Researcher: The target is thioredoxin from Candidatus Borkfalkia: MVREMNTDDFRAALKEGKTLVADFWAAWCGPCRMLGPVLDALSEDYGEKADFVKVNVDDNPDIAEEYGIMSIPCVMVFKNGELSGKNVGFVPKETMREFIDKNI

The starting nanobody, numbered sequentially along its chain, is: EVQLVESGGGLVQPGGSLRLSCAASGYISDDYRVGWYRQAPGKGREFVAAIYGSGSALYADSVKGRFTISRDNSKNTVYLQMNSLRAEDTAVYYCAAAEENSPKPDYWGQGTQVTVSS

Predicted starting complex, target first:
């Protein structure tokens, strides 16, 4: 399950040293709407290995600026609270799985 | 530099219609989206609708079926036709232009007030 986070929740999770798969999205973003179901499906396979979250950049503009997000969809993987990898744009499920596995 | 100027706001009764216009003073690339956001008093800015260089349009669920966004390239203008207006549509409406996938618009208009009241 992919949880929605605001800026404060996101920063708190990273300070706690969590491993996150973070989906940065917005309602105007067509490819983001295609990527959501991909991440929902993948989230079921990871259990305690990673927390899947999504952050709406219209509602949380400070986070997009802080992490230099210049294009969405953007999926960032944080390993133990530290940025490990970034993927910009839509990719199919198995490509996204490979990306996540390399970075957790 | 591009300037965006909104017009067409006003006072209207519930169930009424308004058409907003967003005129651009310069060239906007085909890889930009042009859209509308709105902000009611005490609330955050909310996405309403956008139209892409392709002509494709996306709408917020709250306005789908009631609002239609369109573009007239000969006038360098984007329109928002708002039908079946409700009190909750009351807000300042802003036109914005951004690269299609960018989370941050490059250009904003000054806003036009829409008030839906009996």
């Amino acid at each position: 399950m992919v949880r929605e986070m605001n800026t404060d929740d996101f920063r708190a999770a990273l300070k706690e040293g969590k491993t996150l798969v973070a989906d940065f999205w917005a309602a105007w973003c067509g490819p983001c709407r295609m990527l959501g179901p991909v991440l929902d499906a993948l989230s079921e396979d990871y259990g305690e290995k990673a927390d899947f979250v999504k952050v709406n950049v219209d509602d949380n503009p400070d986070i997009a600026e802080e992490y230099g997000i210049m294009s969405i969809p953007c999926v960032m993987v944080f390993k133990n609270g530290e940025l490990s990898g970034k993927n910009v744009g839509f990719v199919p499920k198995e490509t996204m799985r490979e990306f996540i596995d390399k970075n957790i | 530099e591009v300037q965006l100027v909104e017009s067409g706001g006003g006072l209207v009764q519930p169930g009424g219609s308004l058409r907003l216009s967003c005129a651009a003073s310069g060239y906007i690339s085909d890889d930009y989206r042009v859209g509308w956001y709105r902000q009611a008093p005490g609330k955050g800015r909310e996405f309403v609708a956008a139209i892409y260089g392709s002509g494709s349009a996306l709408y917020a669920d709250s306005v789908k079926g009631r609002f239609t966004i369109s573009r007239d390239n000969s006038k360098n203008t984007v329109y928002l036709q708002m039908n079946s207006l409700r009190a909750e549509d009351t807000a300042v409406y802003y036109c914005a232009a951004a690269e299609e996938n960018s989370p941050k618009p490059d250009y904003w208009g000054q806003g036009t007030q829409v008030t839906v009241s009996s």

Modeller: All structures here, and every gain or loss in binding, are computed predictions that no measurement has confirmed.

Researcher: What does Asn101Leu do in the binder's CDR3, where the asparagine makes a backbone-to-backbone hydrogen bond with target Ile72?

Modeller: It comes out ahead in the prediction and becomes the parent sequence. Leucine keeps that bond and rests against target Pro31, while binder Leu58 gains contact with target Arg33. A nonpolar side chain probably suits the proline ring better than an amide does.

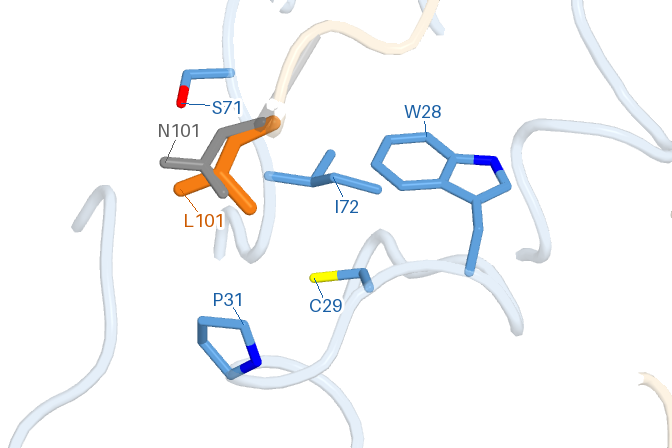
Asn101Leu near target Pro31 and Ile72, with the old side chain gray, the new one orange and target residues blue. Each close-up shows one of several predicted models, with close polar atoms joined by dashes; a bond that most other predictions lack is treated as absent in the text.

Researcher: And Tyr52Trp/Tyr59Gln in CDR2? Tyr52 hydrogen-bonds to the backbone of target Trp28, and Tyr59 has a backbone hydrogen bond with target Arg33.

Modeller: That design comes out far behind in the prediction, with no reliable placement on the target. The bulkier tryptophan may disturb the bond to Trp28, but either replacement could be responsible.

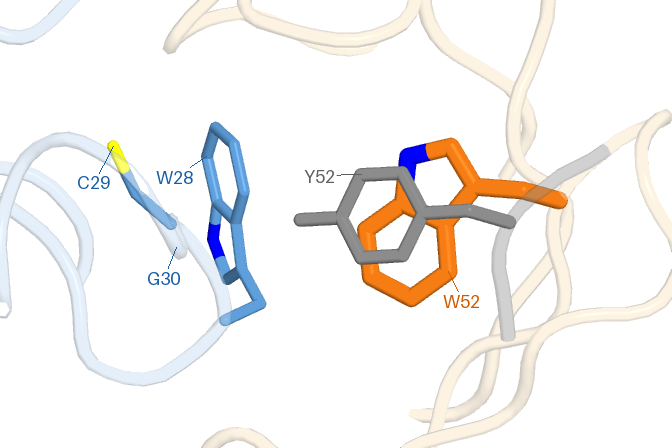
Tyr52Trp beside target Trp28, Cys29 and Gly30.

Researcher: What about Arg33Phe/Pro103Trp? The binder's own Arg33, in CDR1, lies against target Trp28, and Pro103 in CDR3 meets target Val57 and Met70.

Modeller: The prediction puts it far behind, and its position is uncertain. Losing the flexible, charged arginine could matter, as could crowding a large ring into proline's space.

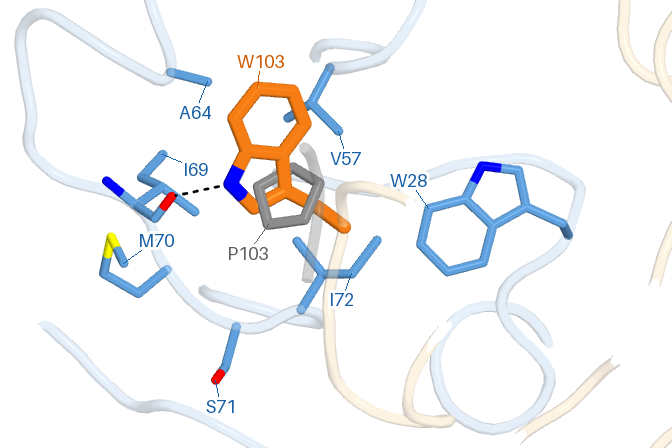
Pro103Trp near target Val57, Ile69 and Met70.

Researcher: Take Arg33Lys/Leu58Ile. Both original residues touch target Trp28, and Leu58, in CDR2, also reaches the target's Arg33.

Modeller: Conservative as they look, together they come out far behind, without a trustworthy binding mode. Lysine keeps the charge but lacks arginine's flat guanidinium group, which can stack on tryptophan, and isoleucine branches closer to the backbone. Either difference might spoil the fit.

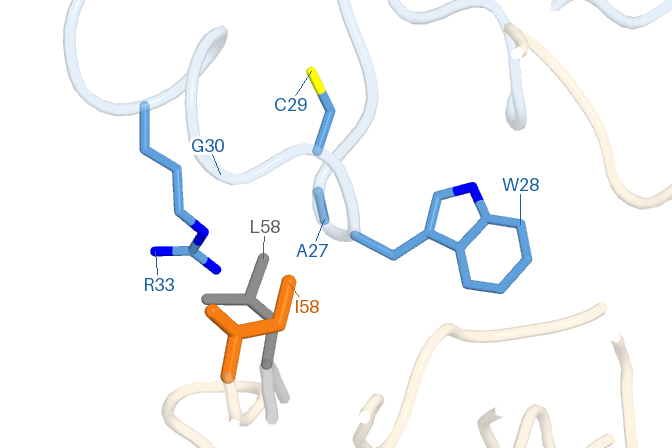
Leu58Ile near Trp28 and Arg33 of the target.

Researcher: How does Arg33Ile/Leu101Trp fare? It replaces the arginine on target Trp28 and the leucine that touches target Pro31 and bonds to Ile72.

Modeller: It finishes well behind the parent sequence, and no dependable complex emerges. Isoleucine has neither arginine's reach nor its charge, though this design alone cannot separate that from the added bulk at 101.

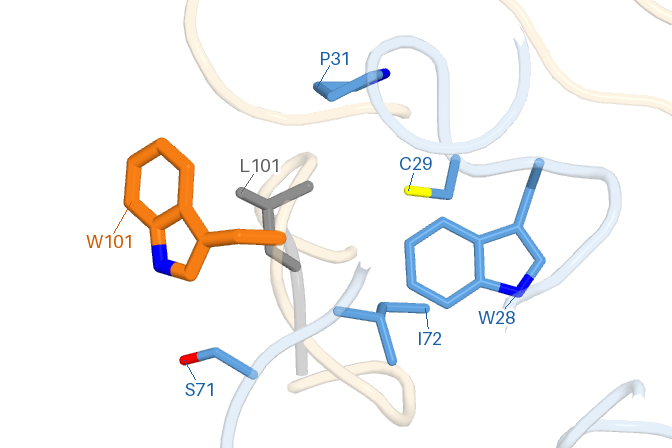
Leu101Trp near target Cys29, Pro31 and Ile72.

Researcher: Suppose the pair is Tyr59Gln/Leu101Trp, changing the tyrosine bonded to target Arg33 and the leucine beside target Pro31.

Modeller: That comes out about level, so the parent sequence stays. Trp101 keeps the backbone bond to Ile72 and contacts target Cys29, Pro31 and Ser71, while Gln59 only grazes target Arg33. A gain and a loss might cancel. Since both replacements are tolerated here, suspicion for their earlier pairings shifts toward Tyr52Trp and Arg33Ile.

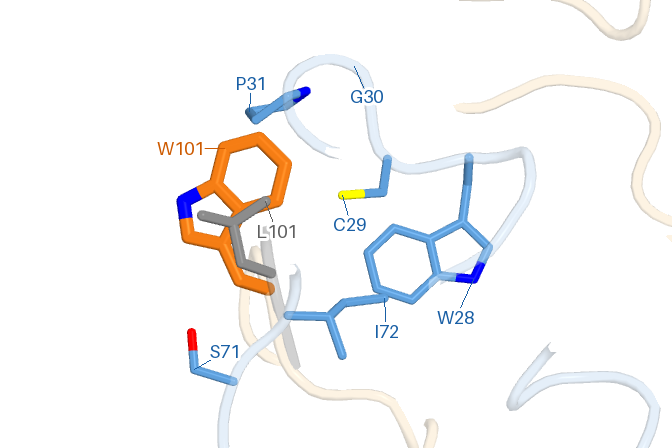
Leu101Trp alongside target Cys29, Pro31, Ser71 and Ile72.

Researcher: What happens with Tyr52Val/Leu101Ser, at the residues bonded to target Trp28 and Ile72 respectively?

Modeller: The design falls far behind in the prediction and has no settled orientation. Valine's side chain cannot hydrogen-bond, and serine offers little to cover target Pro31. Both are plausible costs.

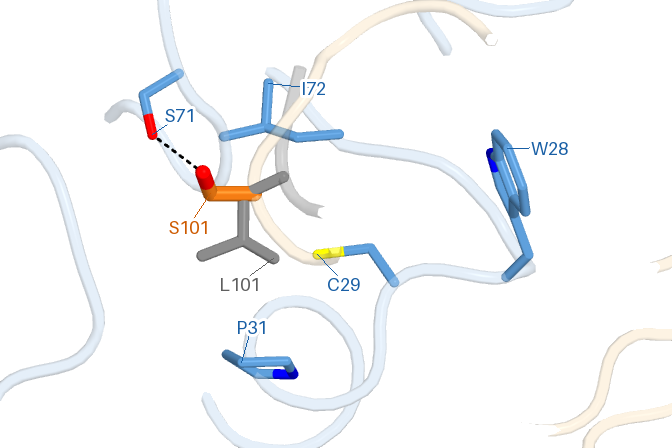
Leu101Ser near target Pro31 and Ile72.

Researcher: Consider Leu101Gly/Ser102Pro. Leu101 meets target Pro31 and Ile72, while Ser102 just brushes target Trp28 and Met70.

Modeller: By a wide margin it comes out behind, with no clear docking arrangement. Glycine removes the side chain and loosens the backbone, while proline restricts it. Either could distort the stretch of CDR3 that pairs with Ile72.

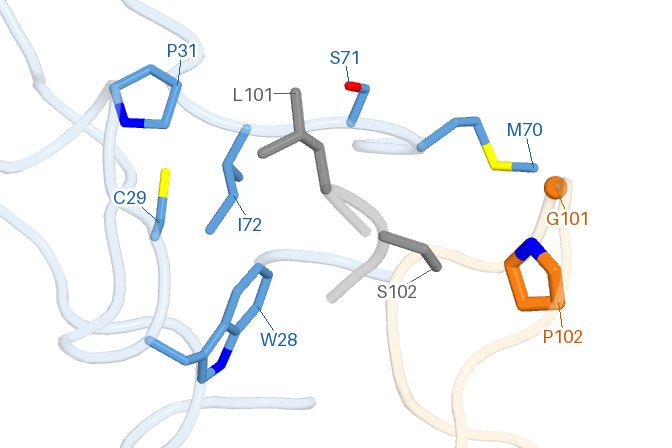
Leu101Gly/Ser102Pro laid onto the parent's pose, near target Pro31, Met70 and Ile72.

Researcher: And Tyr52His alone, replacing the tyrosine bonded to the backbone of target Trp28?

Modeller: It comes out far behind, and the binder cannot be placed reliably. Histidine can hydrogen-bond but is shorter than tyrosine, so it may hold that contact less readily in this parent sequence.

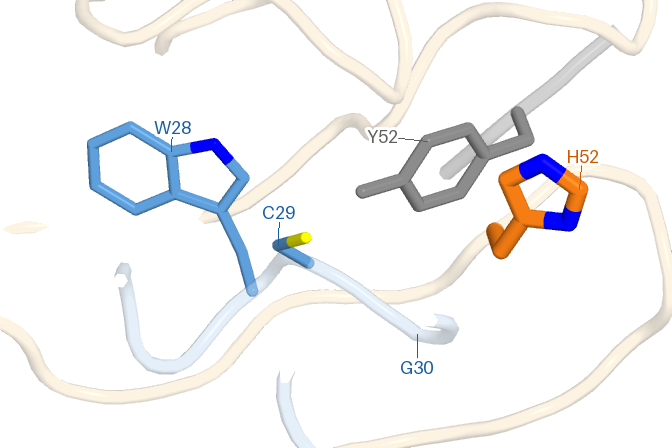
Tyr52His beside target Trp28, Cys29 and Gly30.

Researcher: What of Tyr52Ser/Glu100Leu? Besides the tyrosine's bond to target Trp28, this involves Glu100 in CDR3, which only skims that tryptophan.

Modeller: The prediction leaves it far behind, without a credible complex. Serine's hydroxyl probably cannot reach as far as tyrosine's, although losing the charge at 100 may contribute.

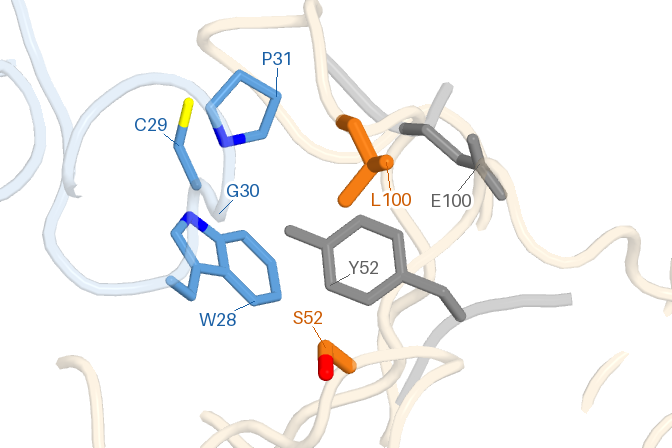
Tyr52Ser/Glu100Leu near target Trp28, Gly30 and Pro31.

Researcher: Then Arg33Lys/Tyr52Ile, where the arginine rests on target Trp28 and the tyrosine bonds to its backbone?

Modeller: This one lands far behind, its binding mode unresolved. Isoleucine cannot supply a side-chain hydrogen bond, and lysine offers a less flat surface, so the hold on Trp28 may suffer in both places.

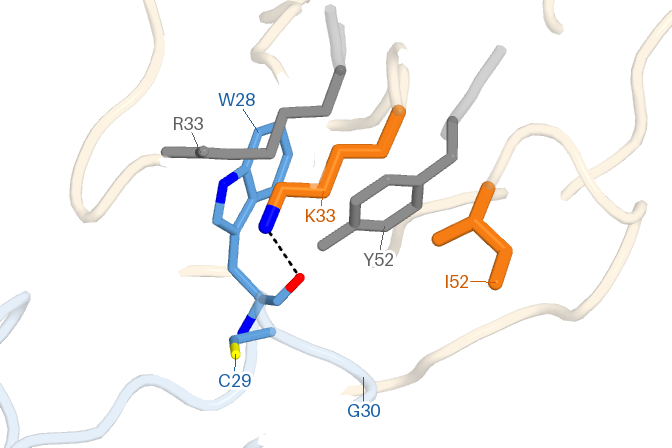
Arg33Lys/Tyr52Ile around target Trp28, Cys29 and Gly30.

Researcher: How about Leu101Glu by itself, at the contact with target Pro31 and Ile72?

Modeller: It comes out far behind in the prediction, with no secure placement. A carboxylate is costly to strip of water, and this largely nonpolar patch likely offers little in return. The starting asparagine is accommodated there, so charge may be a greater problem than polarity.

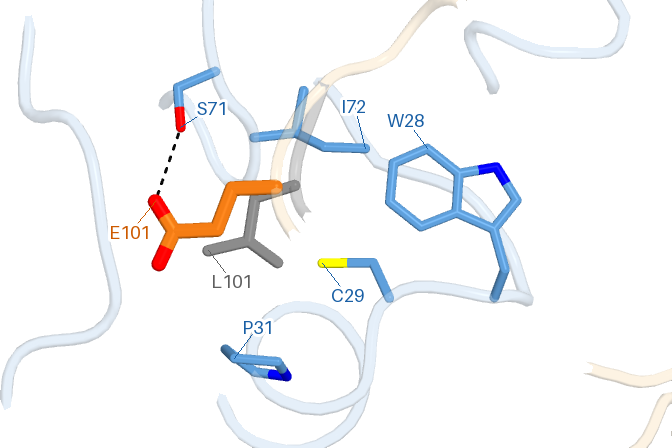
Leu101Glu near target Cys29, Pro31 and Ile72.

Researcher: What about Tyr52Trp/Leu101Ile, changing the partners of target Trp28 and Pro31?

Modeller: Far behind is where it comes out, and the pose is doubtful. Trp52 is already suspect from its earlier pairing, so this says little about whether isoleucine's shape suits position 101.

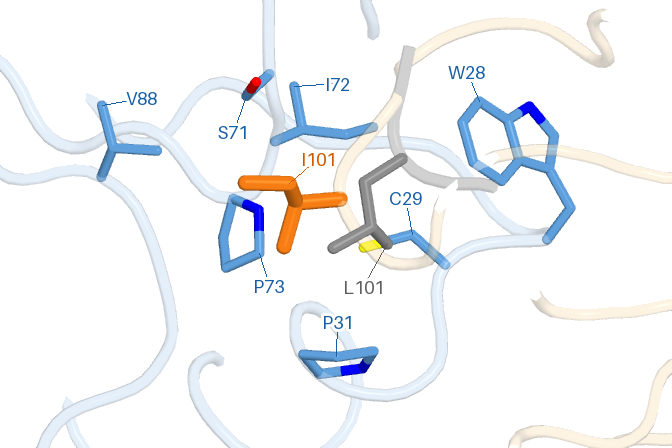
Leu101Ile near target Pro31, Ile72 and Pro73.

Researcher: And Glu100Asp/Leu101Val? The glutamate lightly touches target Trp28, and the leucine meets target Pro31 and Ile72.

Modeller: The pair comes out a long way behind, with no convincing fit. Both side chains get shorter while keeping their character. Valine may fall short of Pro31, but the aspartate cannot be ruled out.

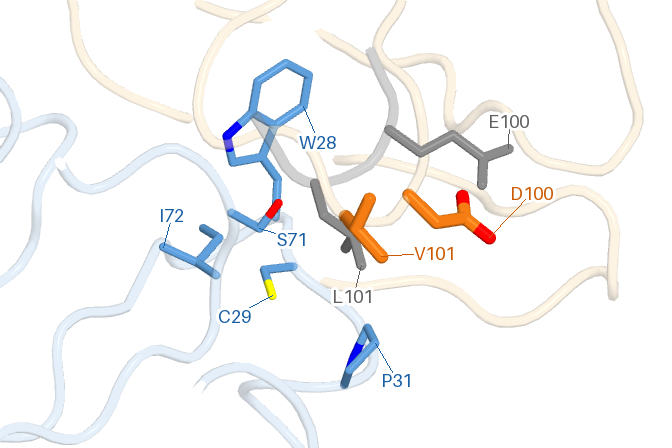
Glu100Asp/Leu101Val near target Trp28, Pro31 and Ile72.

Researcher: What does Tyr52His/Pro103Val give? The tyrosine bonds to target Trp28, and the proline sits against target Val57 and Met70.

Modeller: It comes out ahead in the prediction, and both replacements enter the parent sequence. His52 keeps the hydrogen bond to the Trp28 backbone. Val103 contacts target Val57, Ile69, Met70 and Ser71, and forms a backbone-to-backbone hydrogen bond with Met70.

Since Tyr52His alone falls far behind, Pro103Val makes the difference between those two designs. Proline has no backbone NH to donate, whereas valine does, and it suits the extended shape of paired strands. That extra anchoring may let histidine hold its contact. Whether histidine improves on tyrosine once Val103 is present remains unknown.

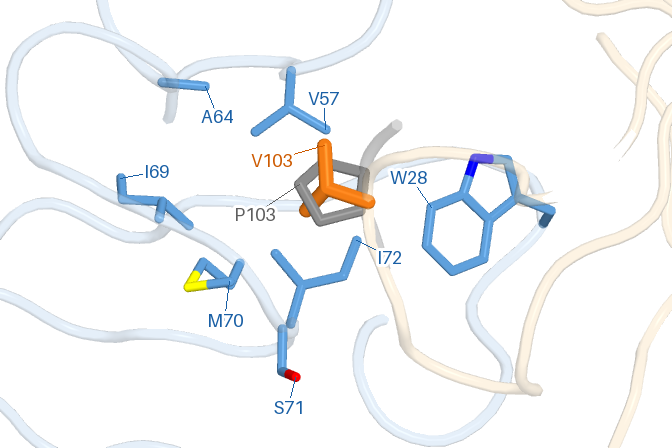
Pro103Val near target Val57, Ile69, Met70 and Ser71.

Researcher: From that parent sequence, what about Arg33Trp/Ser102Met? The arginine lies on target Trp28, and the serine has faint contact with target Trp28, Met70 and Ser71.

Modeller: The design drops far behind and cannot be positioned with confidence. Ser102 sits between the two residues that pair with the target's backbone, where methionine might not fit. The loss of binder Arg33 is an equally possible cause.

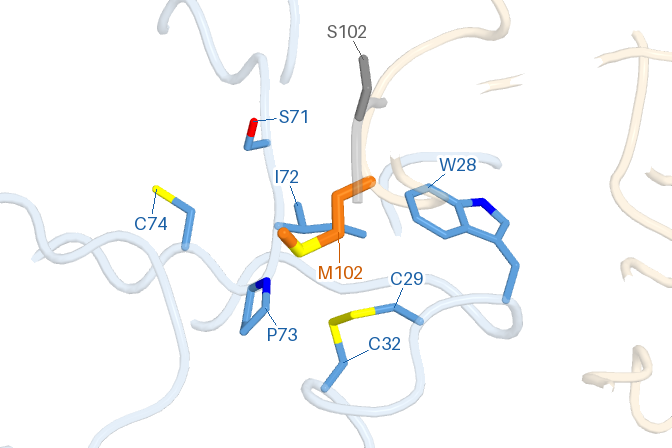
Ser102Met laid onto the parent's pose, near target Trp28, Ser71 and Ile72.

Researcher: And Leu58Lys/Ser102His? Leu58 now touches target Trp28, Cys29 and Arg33, with Ser102 still brushing Trp28, Met70 and Ser71.

Modeller: In the prediction it comes out far behind, lacking a well-defined complex. Lysine would bring a positive charge close to the target's Arg33, and histidine could crowd position 102. Their effects cannot be separated.

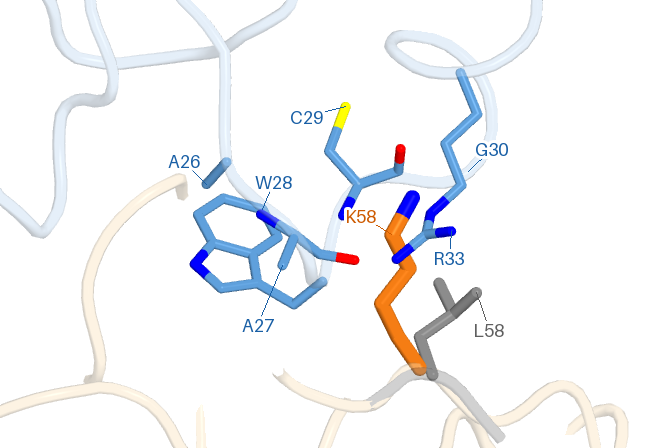
Leu58Lys laid onto the parent's pose, near target Trp28, Cys29 and Arg33.

Researcher: What about Leu58Phe/Tyr59Trp? The leucine meets target Trp28, Cys29 and Arg33, and the tyrosine has its backbone bond with that arginine.

Modeller: This design comes out ahead and becomes the parent sequence. Phe58 lies against target Trp28, Gly30 and Arg33. Trp59 loses the bond to the arginine and only grazes target Ala27, while the binder's framework Tyr37 gains a hydrogen bond to target Asp58. A flat ring plausibly suits the surface around the glycine, but neither replacement can take the credit alone.

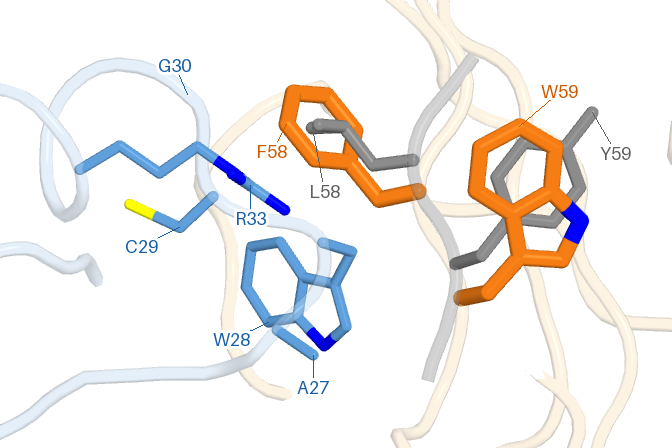
Leu58Phe/Tyr59Trp near target Ala27, Trp28, Gly30 and Arg33.

Researcher: Which design is best overall?

Modeller: That one, carrying Tyr52His/Leu58Phe/Tyr59Trp/Asn101Leu/Pro103Val. It comes out far ahead of the start in the prediction, though the modelled interface is only moderately certain. Its sequence is: EVQLVESGGGLVQPGGSLRLSCAASGYISDDYRVGWYRQAPGKGREFVAAIHGSGSAFWADSVKGRFTISRDNSKNTVYLQMNSLRAEDTAVYYCAAAEELSVKPDYWGQGTQVTVSS

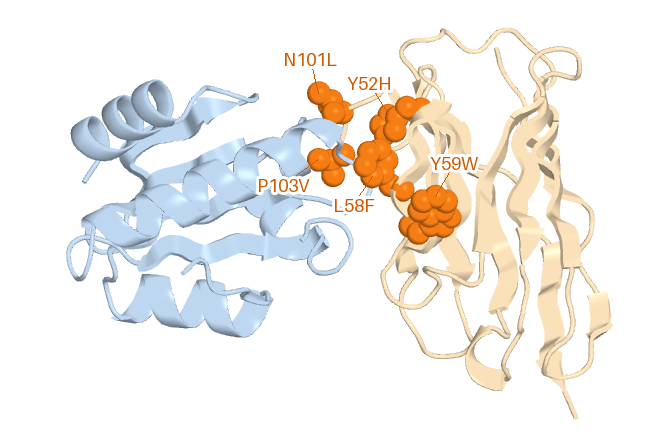
The whole final complex, with the target pale blue, the binder pale orange and side chains that differ from the start as orange spheres.

Researcher: So what does this target want from a binder?

Modeller: The predictions favor surrounding target Trp28. Binder Arg33, framework Phe47 and Phe58 all lie against it, and position 52 hydrogen-bonds to its backbone, using tyrosine or, when Val103 is present, histidine. Position 58 does well with leucine, or with phenylalanine alongside Trp59, while Tyr37 bonds to target Asp58.

They also favor a CDR3 that pairs its backbone with target Ile72 and Met70. That calls for a sizeable nonpolar residue such as leucine at 101, against Pro31, and a compact one with a free backbone NH, such as valine, at 103, against Val57, Ile69 and Met70.

The clearest things to avoid are glutamate at 101 and histidine at 52 while 103 is still proline. Every design that replaces binder Arg33, Glu100 or Ser102, or puts other residues at 52, also falls far behind. Those replacements always come in pairs, so the predictions favor avoiding them without showing that each is harmful alone.